Mutating a nanobody against an Archaeoglobus fulgidus cofactor biosynthesis domain protein

A protein surface that mixes carboxylates with nonpolar side chains poses a chemical problem. Covering the nonpolar groups releases water, but covering a carboxylate is costly unless the binder replaces its lost hydrogen bonds. Such a site occurs on the dinitrogenase iron-molybdenum cofactor biosynthesis domain-containing protein of Archaeoglobus fulgidus, approached here by a 122-residue nanobody. All structures and binding effects described are calculated, and only experiment could confirm them.

Target sequence: MRVAMPILDQKDGLRVAPHFGKARRFYILDLESGKSSVVEIPEAEKGRGRMIAEILREKGVSVVVCRNIGEGALERLKEAGIEVRKTDKSNPDDAVEDLRV

Starting nanobody: QVQLQESGGGLVQAGDSLRLSCTTSGSTLPFGAMGWFRQAPGEEREFGASISLTGYTKYADSVKGRFTISRDNAKNTVYLQMNSLKAEDTAVYYCAASERSRLRSLSDVDYWGQGTQVTVSS

Backbone model:
């Protein structure tokens, strides 16, 4: 299972970004191998949710964990076969912990 | 069954460096957190350092700045680089793992290693 989270870098580690559609980077974690990567999202004036959904699909992402997401982006992720899980956690380890159990 | 195996302990002089390793086996998934506790003679086992699956680290104040924890999830291995060693660092060092992301107290630990002796002489 590959999980993606929109992220912000902070000096003590990664944080789950407050808004899915505004994130410039996504952290991708393979829960089975523990391998991870960061994907940069190109700037776009329109269709950012669609662009993110396509990028994440190409990376083999099956689940997005995020704090806030707009209806359009949610629909694009569902169309790409990507499950969306909402969290109130800003710590990425806490945000994915329920998926691990 | 899950097993943790430490290596790299030994006898060194104050000011020296030492690197501990801990390899896991018997687990199908990476642990949510891994770390190191230590126990000096006559003392309780105490937290040293931990690292989460996403790389978030914590250190006891007594080792902060001198010790660095890292992990290689693909190898199921955690490392402790110990620099500027002091006599007070003499202890048995235990590898610890948790299925959850929190690893700060004895009650957080799901699996322990056998321990490796680190002795720092003046």
């Amino acid at each position: 299972m590959r999980v993606a989270m929109p992220i912000l870098d902070q000096k003590d580690g990664l944080r789950v970004a407050p808004h899915f559609g505004k994130a410039r980077r996504f952290y991708i974690l393979d829960l089975e191998s523990g391998k991870s990567s960061v994907v940069e999202i190109p700037e776009a004036e329109k269709g950012r949710g669609r662009m993110i959904a396509e990028i994440l699909r190409e990376k083999g992402v099956s689940v997005v964990v995020c704090r806030n997401i707009g209806e359009g982006a949610l629909e694009r992720l569902k169309e790409a076969g990507i499950e969306v899980r909402k969290t109130d956690k800003s710590n990425p380890d806490d945000a994915v912990e329920d998926l691990r159990v | 069954q899950v097993q943790l195996q430490e290596s790299g302990g030994g006898l060194v002089q104050a000011g020296d460096s030492l690197r501990l390793s801990c390899t896991t086996s018997g687990s199908t998934l990476p642990f949510g957190a891994m770390g190191w506790f230590r126990q000096a003679p006559g003392e309780e086992r105490e937290f040293g350092a931990s690292i989460s699956l996403t790389g978030y680290t914590k250190y006891a104040d007594s080792v902060k700045g001198r010790f660095t924890i890292s992990r290689d999830n693909a190898k199921n291995t955690v490392y402790l680089q110990m620099n500027s060693l002091k006599a007070e660092d003499t202890a048995v060092y235990y590898c610890a793992a948790s299925e959850r992301s929190r690893l700060r107290s004895l009650s957080d630990v799901d699996y322990w290693g056998q321990g490796t002796q680190v002795t720092v002489s003046s």

Numbering runs sequentially along each chain and follows no antibody scheme. The site comprises a target helix bearing D93, D94, E97 and R100, strands bearing Y27 and L29, and loops bearing D12 and E32. All three of the binder's complementarity-determining regions (CDRs) touch it. Mutations are always in the binder, and each mutant is compared with the parent sequence, meaning the best design so far.

1. T54Y, in CDR2, is computed to be unfavorable. Binder T54 rests against target Y27 and D93, and forms both side-chain and backbone hydrogen bonds to D93. Tyrosine cannot put a hydroxyl in the same place. The mutant has no reliable docked model, so the ring's contacts are unknown.

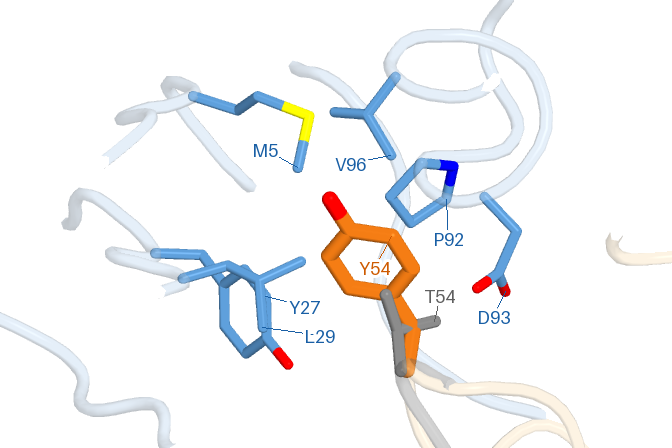
T54Y laid onto the parent's pose near target Y27, L29 and D93, with the old side chain gray, the new one orange and target residues blue. Each close-up shows one of several predicted models, with close polar atoms joined by dashes; the description keeps to bonds found in a majority of the models.

2. T54V also ranks lower. Valine keeps threonine's branched shape but replaces its hydroxyl with a methyl group. Losing that hydrogen bond to target D93 with little in return is a plausible cause, though the complex cannot be modelled with confidence.

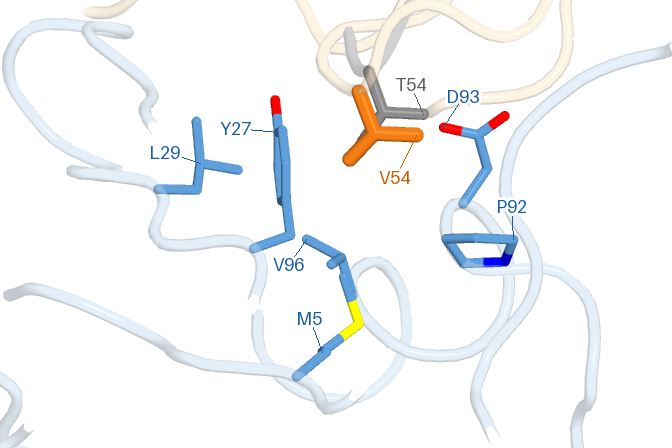
T54V with target M5, Y27, L29, P92, D93 and V96.

3. G32M, in CDR1, is disfavored by the calculation. The glycine only grazes target R100, and the mutant's placement is uncertain. So slight a contact explains little; the loop may need glycine's small size or backbone freedom.

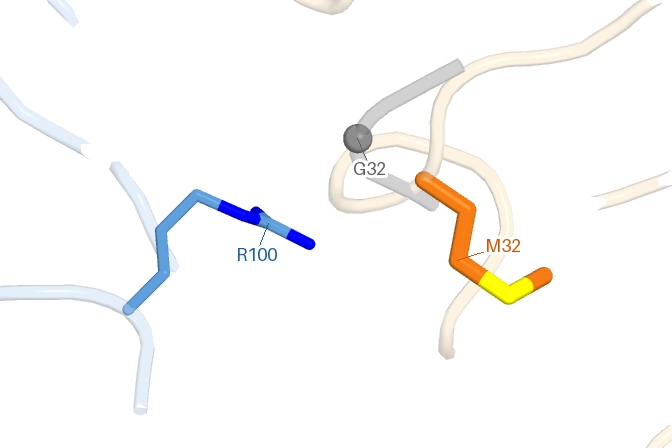
G32M superimposed on the parent's pose beside target R100.

4. T28K with S101K is predicted to bind more weakly. Binder T28, in CDR1, scarcely reaches target E32, whereas S101, in CDR3, lies against target D93 and hydrogen-bonds to D94 and E97. Lysine complements these acids in charge but may be too long to replace serine. No dependable pose emerges, and the two effects cannot be separated.

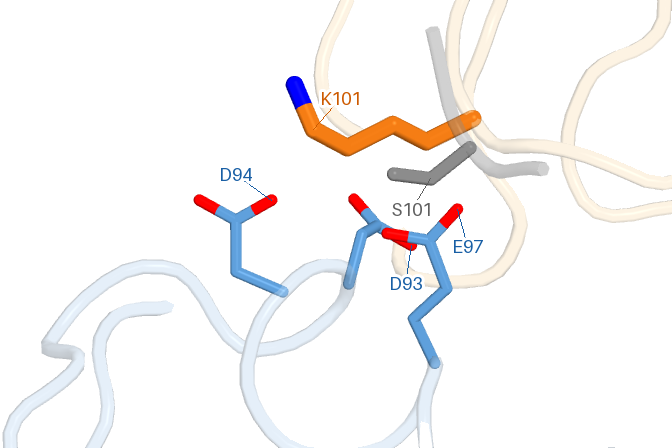
S101K with target D93, D94 and E97.

5. E99Q, in CDR3, ranks lower and leaves the binding geometry unresolved. Binder E99 has only marginal contact with target R100. The amide removes a possible longer-range attraction to that arginine, but the contacts alone do not account for the result.

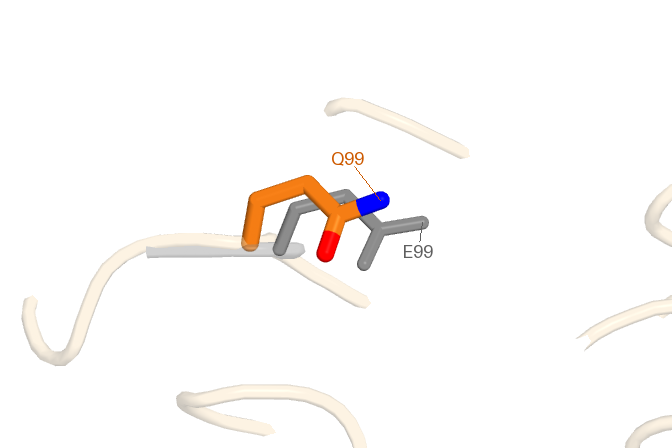
E99Q, with no target residue close enough to be drawn.

6. L53K with S101Y is predicted to bind worse. In the parent sequence, L53 of CDR2 makes a nonpolar contact with target L29, and binder S101 hydrogen-bonds to the acidic helix. Either a charge at the first position or a bulky ring at the second could disturb the interface, and no trustworthy model distinguishes them.

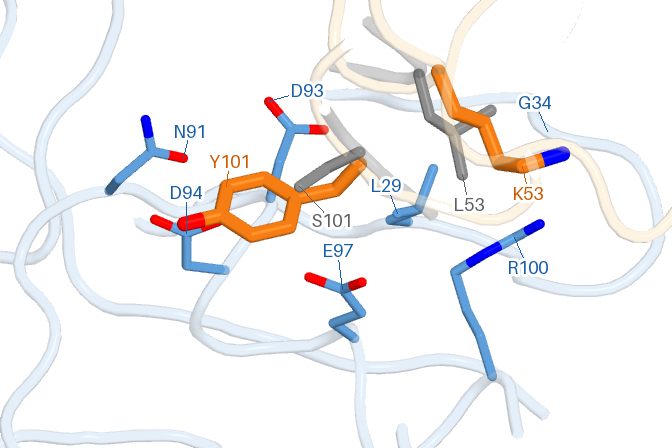
S101Y and L53K laid onto the parent's pose near target L29, D93, D94 and E97.

7. F31L, in CDR1, is computed to be unfavorable, with no well-defined complex. The phenylalanine merely brushes target R100, so its contacts offer little explanation. Its ring may instead support the shape of the binder's own loop.

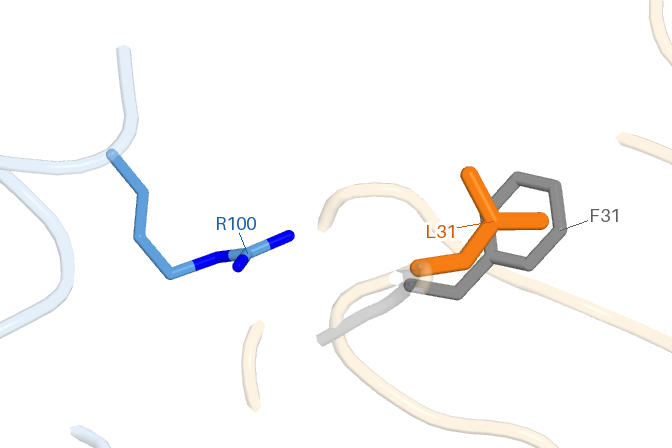
F31L overlaid on the parent's pose next to target R100.

8. The calculation disfavors S52H, in CDR2. Binder S52 sits against target D93 and hydrogen-bonds to it. Histidine can also donate a hydrogen bond, but its ring probably needs more room than the hydroxyl does. The mutant cannot be placed reliably.

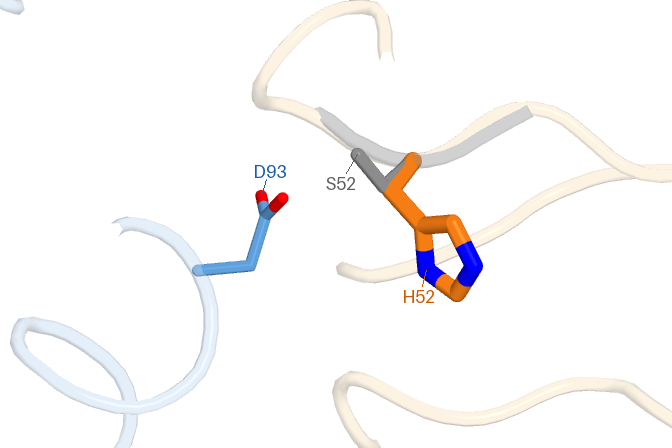
S52H superimposed on the parent's pose beside target D93.

9. Y56L with E99F ranks lower, and its docking is uncertain. Binder Y56, in CDR2, lies against target D12, while binder E99 is at the fringe of target R100. Both replacements offer only hydrocarbon to a charged neighbor, a likely mismatch, although neither is tested alone.

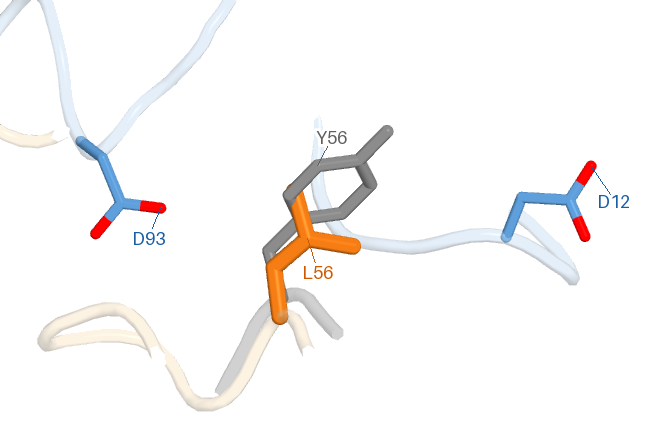
Y56L with target D12 and D93.

10. S52T with L53E is predicted to bind more weakly. Threonine retains the hydroxyl that binder S52 offers target D93 but adds a methyl group. Glutamate replaces the leucine touching target L29 and brings negative charge toward an already acidic surface. That seems the harsher change, but with no credible pose this remains an inference.

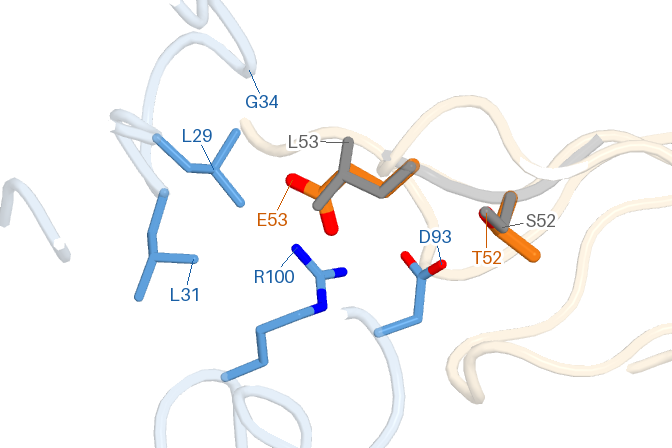
L53E and S52T laid onto the parent's pose near target L29, D93 and R100.

11. L29V with L53F is disfavored by the calculation. Binder L29, in CDR1, contacts target E32, and binder L53 contacts target L29. Both positions stay nonpolar, one shrinking and the other growing, yet no convincing complex forms in the model. Shape may therefore matter as well as hydrophobicity at one or both.

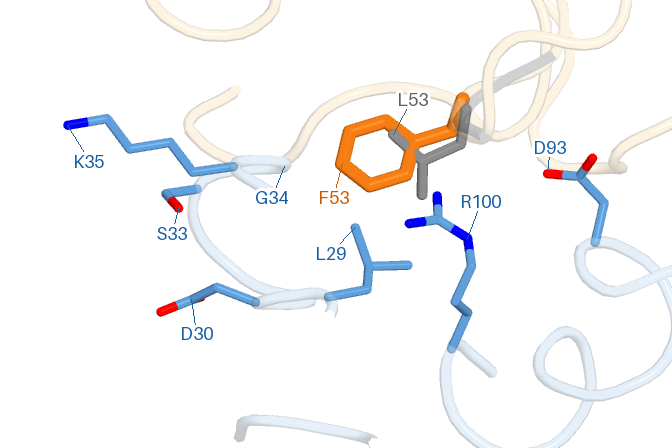
L53F overlaid on the parent's pose near target L29, G34 and D93.

12. R100H, in CDR3, is predicted to bind worse. Binder R100 lies along target E97 and forms a salt bridge with it. Histidine is shorter and mostly neutral, so it would probably reproduce neither interaction. Its actual position is unresolved, and the starting nanobody remains the parent sequence.

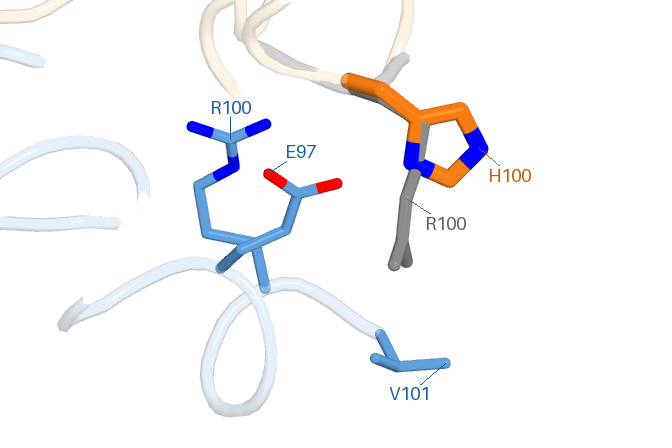
The binder's R100H with target E97, R100 and V101.

13. L29Y with Y56R is predicted to bind more tightly. Binder Y29 touches target E32, as the leucine did. Where binder Y56 simply rested on target D12, R56 forms a salt bridge with it, hydrogen-bonds to the backbone of target L14 and contacts N91 and P92, although it also approaches the like charge of target R15. Nearby, binder T54 gains contact with target P92, and binder T57 makes a main-chain hydrogen bond with D12. Binder R100 loses its contact and salt bridge with target E97.

The richer contacts suggest that R56 drives the gain, but the pair does not isolate it. Both mutations enter the parent sequence.

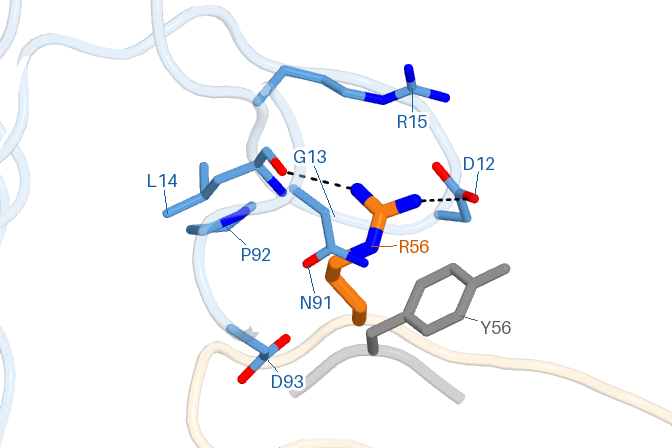
Y56R with target D12, L14, R15, N91 and P92.

14. P30Y with T54I ranks far lower. Binder P30, in CDR1, touches target S33 and accepts a backbone hydrogen bond from target R100, while binder T54 contacts target Y27, P92 and D93. Isoleucine, like valine, gives up the hydroxyl bond to D93, and tyrosine changes the bulk and flexibility of CDR1. The model is too uncertain to apportion the loss.

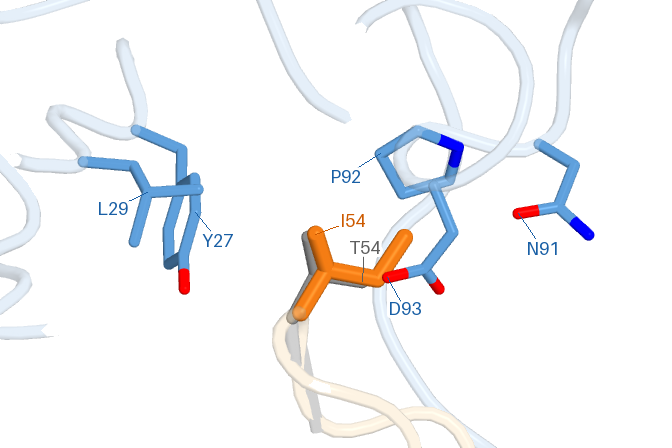
T54I laid onto the parent's pose near target Y27, P92 and D93.

15. T28R with T54Y is favored by the calculation. Binder R28 forms a salt bridge with target E32, which threonine hardly reached. Binder Y54 gives up the side-chain hydrogen bond to target D93 but keeps the backbone one, and extends the packing from target Y27, P92 and D93 to the nonpolar M5, L29 and V96. Binder Y29 now meets target L31, and binder R100 regains its salt bridge with E97. Binder P30 loses contact with target S33, as does R56 with N91 and P92.

T54Y alone ranks lower in mutant 1, so context matters. Perhaps R28, Y29 or R56 steadies a pose in which the ring's packing repays the lost hydrogen bond. Both mutations are carried forward.

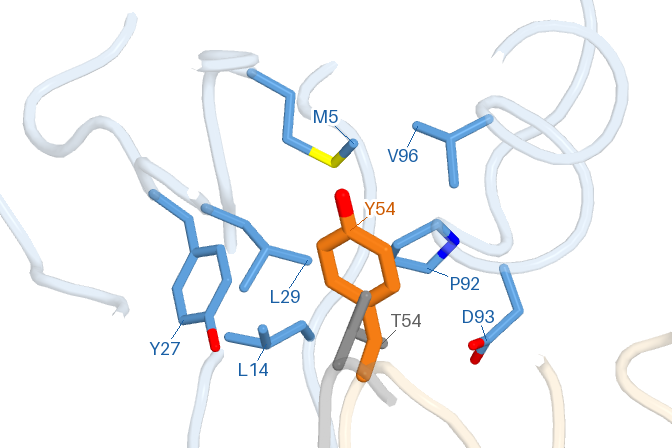
T54Y with target M5, Y27, L29, P92, D93 and V96.

16. L53K with Y54N is computed to be strongly unfavorable, and no secure pose is found. Binder L53 contacts target L29, Y54 covers the nonpolar patch between strands and helix, and both hydrogen-bond to target D93 through their backbones. A charged lysine and a small polar asparagine would probably sacrifice much of this packing, though their separate costs are unknown.

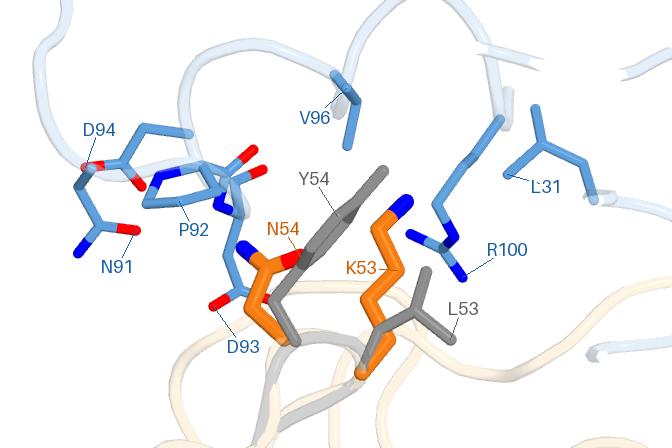
Y54N and L53K superimposed on the parent's pose near target P92, D93 and V96.

17. Y29H with P30R is predicted to bind much worse. Binder Y29 lies against target L31 and E32, and the P30 backbone bonds to target R100. Histidine offers less packing surface, and the new arginine might be repelled by target R100. Neither idea can be checked, because the mutant has no reliable orientation.

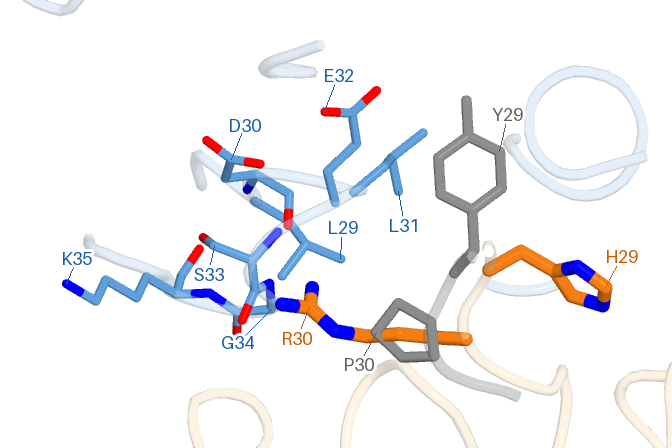
P30R and Y29H laid onto the parent's pose near target L31, E32, S33 and G34.

18. P30Q is predicted to bind much more tightly. In place of proline's backbone bond to target R100, binder Q30 makes a main-chain hydrogen bond with target L31, bonds to the backbone of E32 and packs against L31 and G34. Binder R28 adds packing on target E32, and binder S101 gains backbone and side-chain hydrogen bonds to target E97.

This single mutation accounts for the large gain. Replacing proline frees a backbone NH, and glutamine's neutral amide appears well suited to the target's exposed main chain. Tyrosine and arginine also free that NH, so either their side chains or their accompanying mutations presumably outweigh any benefit. P30Q is kept.

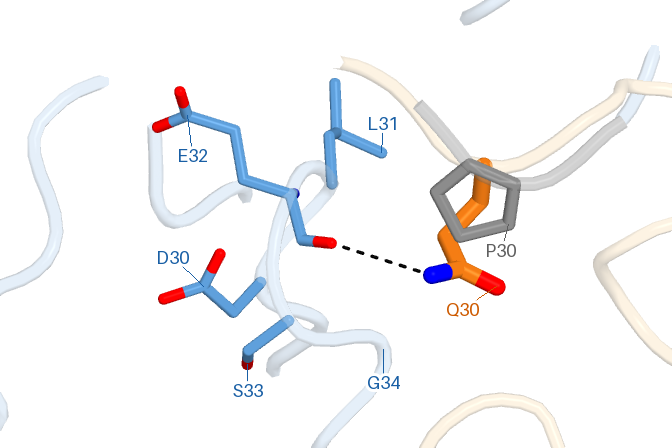
P30Q with target D30, L31, E32, S33 and G34.

The best design overall carries T28R, L29Y, P30Q, T54Y and Y56R. It ranks far higher than the starting nanobody, and its interface is predicted with confidence.

Final sequence: QVQLQESGGGLVQAGDSLRLSCTTSGSRYQFGAMGWFRQAPGEEREFGASISLYGRTKYADSVKGRFTISRDNAKNTVYLQMNSLKAEDTAVYYCAASERSRLRSLSDVDYWGQGTQVTVSS

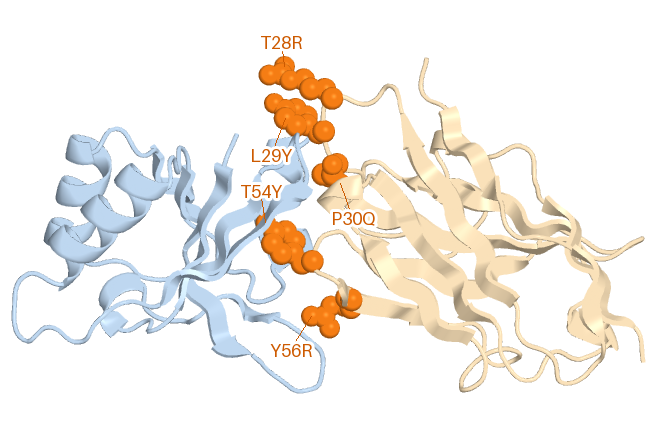
The final complex, with the target pale blue, the binder pale orange and side chains that differ from the start as orange spheres.

For this target, the predictions favor a nonpolar center surrounded by matched polar groups. At the center, binder L53 meets target L29, and Y54 covers target M5, Y27, L29, P92 and V96, although tyrosine is favored only in the company of other mutations. Target D93 is satisfied by the small hydroxyl of binder S52 and the backbones of residues 53 and 54. On the flanks, binder R28 and R56 pair with target E32 and D12. In CDR1, the aromatic Y29 packs against target L31, E32 and R100, while Q30, the clearest single improvement, bonds to the target's backbone. In CDR3, R100 and a small polar residue, S101, hold target E97.

The calculations disfavor enlarging binder G32 or S52, and they disfavor the F31L, E99Q and R100H substitutions, even where the original residue hardly touches the target. With less certainty, because the evidence comes from double mutants, they also argue against charge or an aromatic ring at binder position 53, long or bulky side chains at 101, and a small polar replacement for Y54.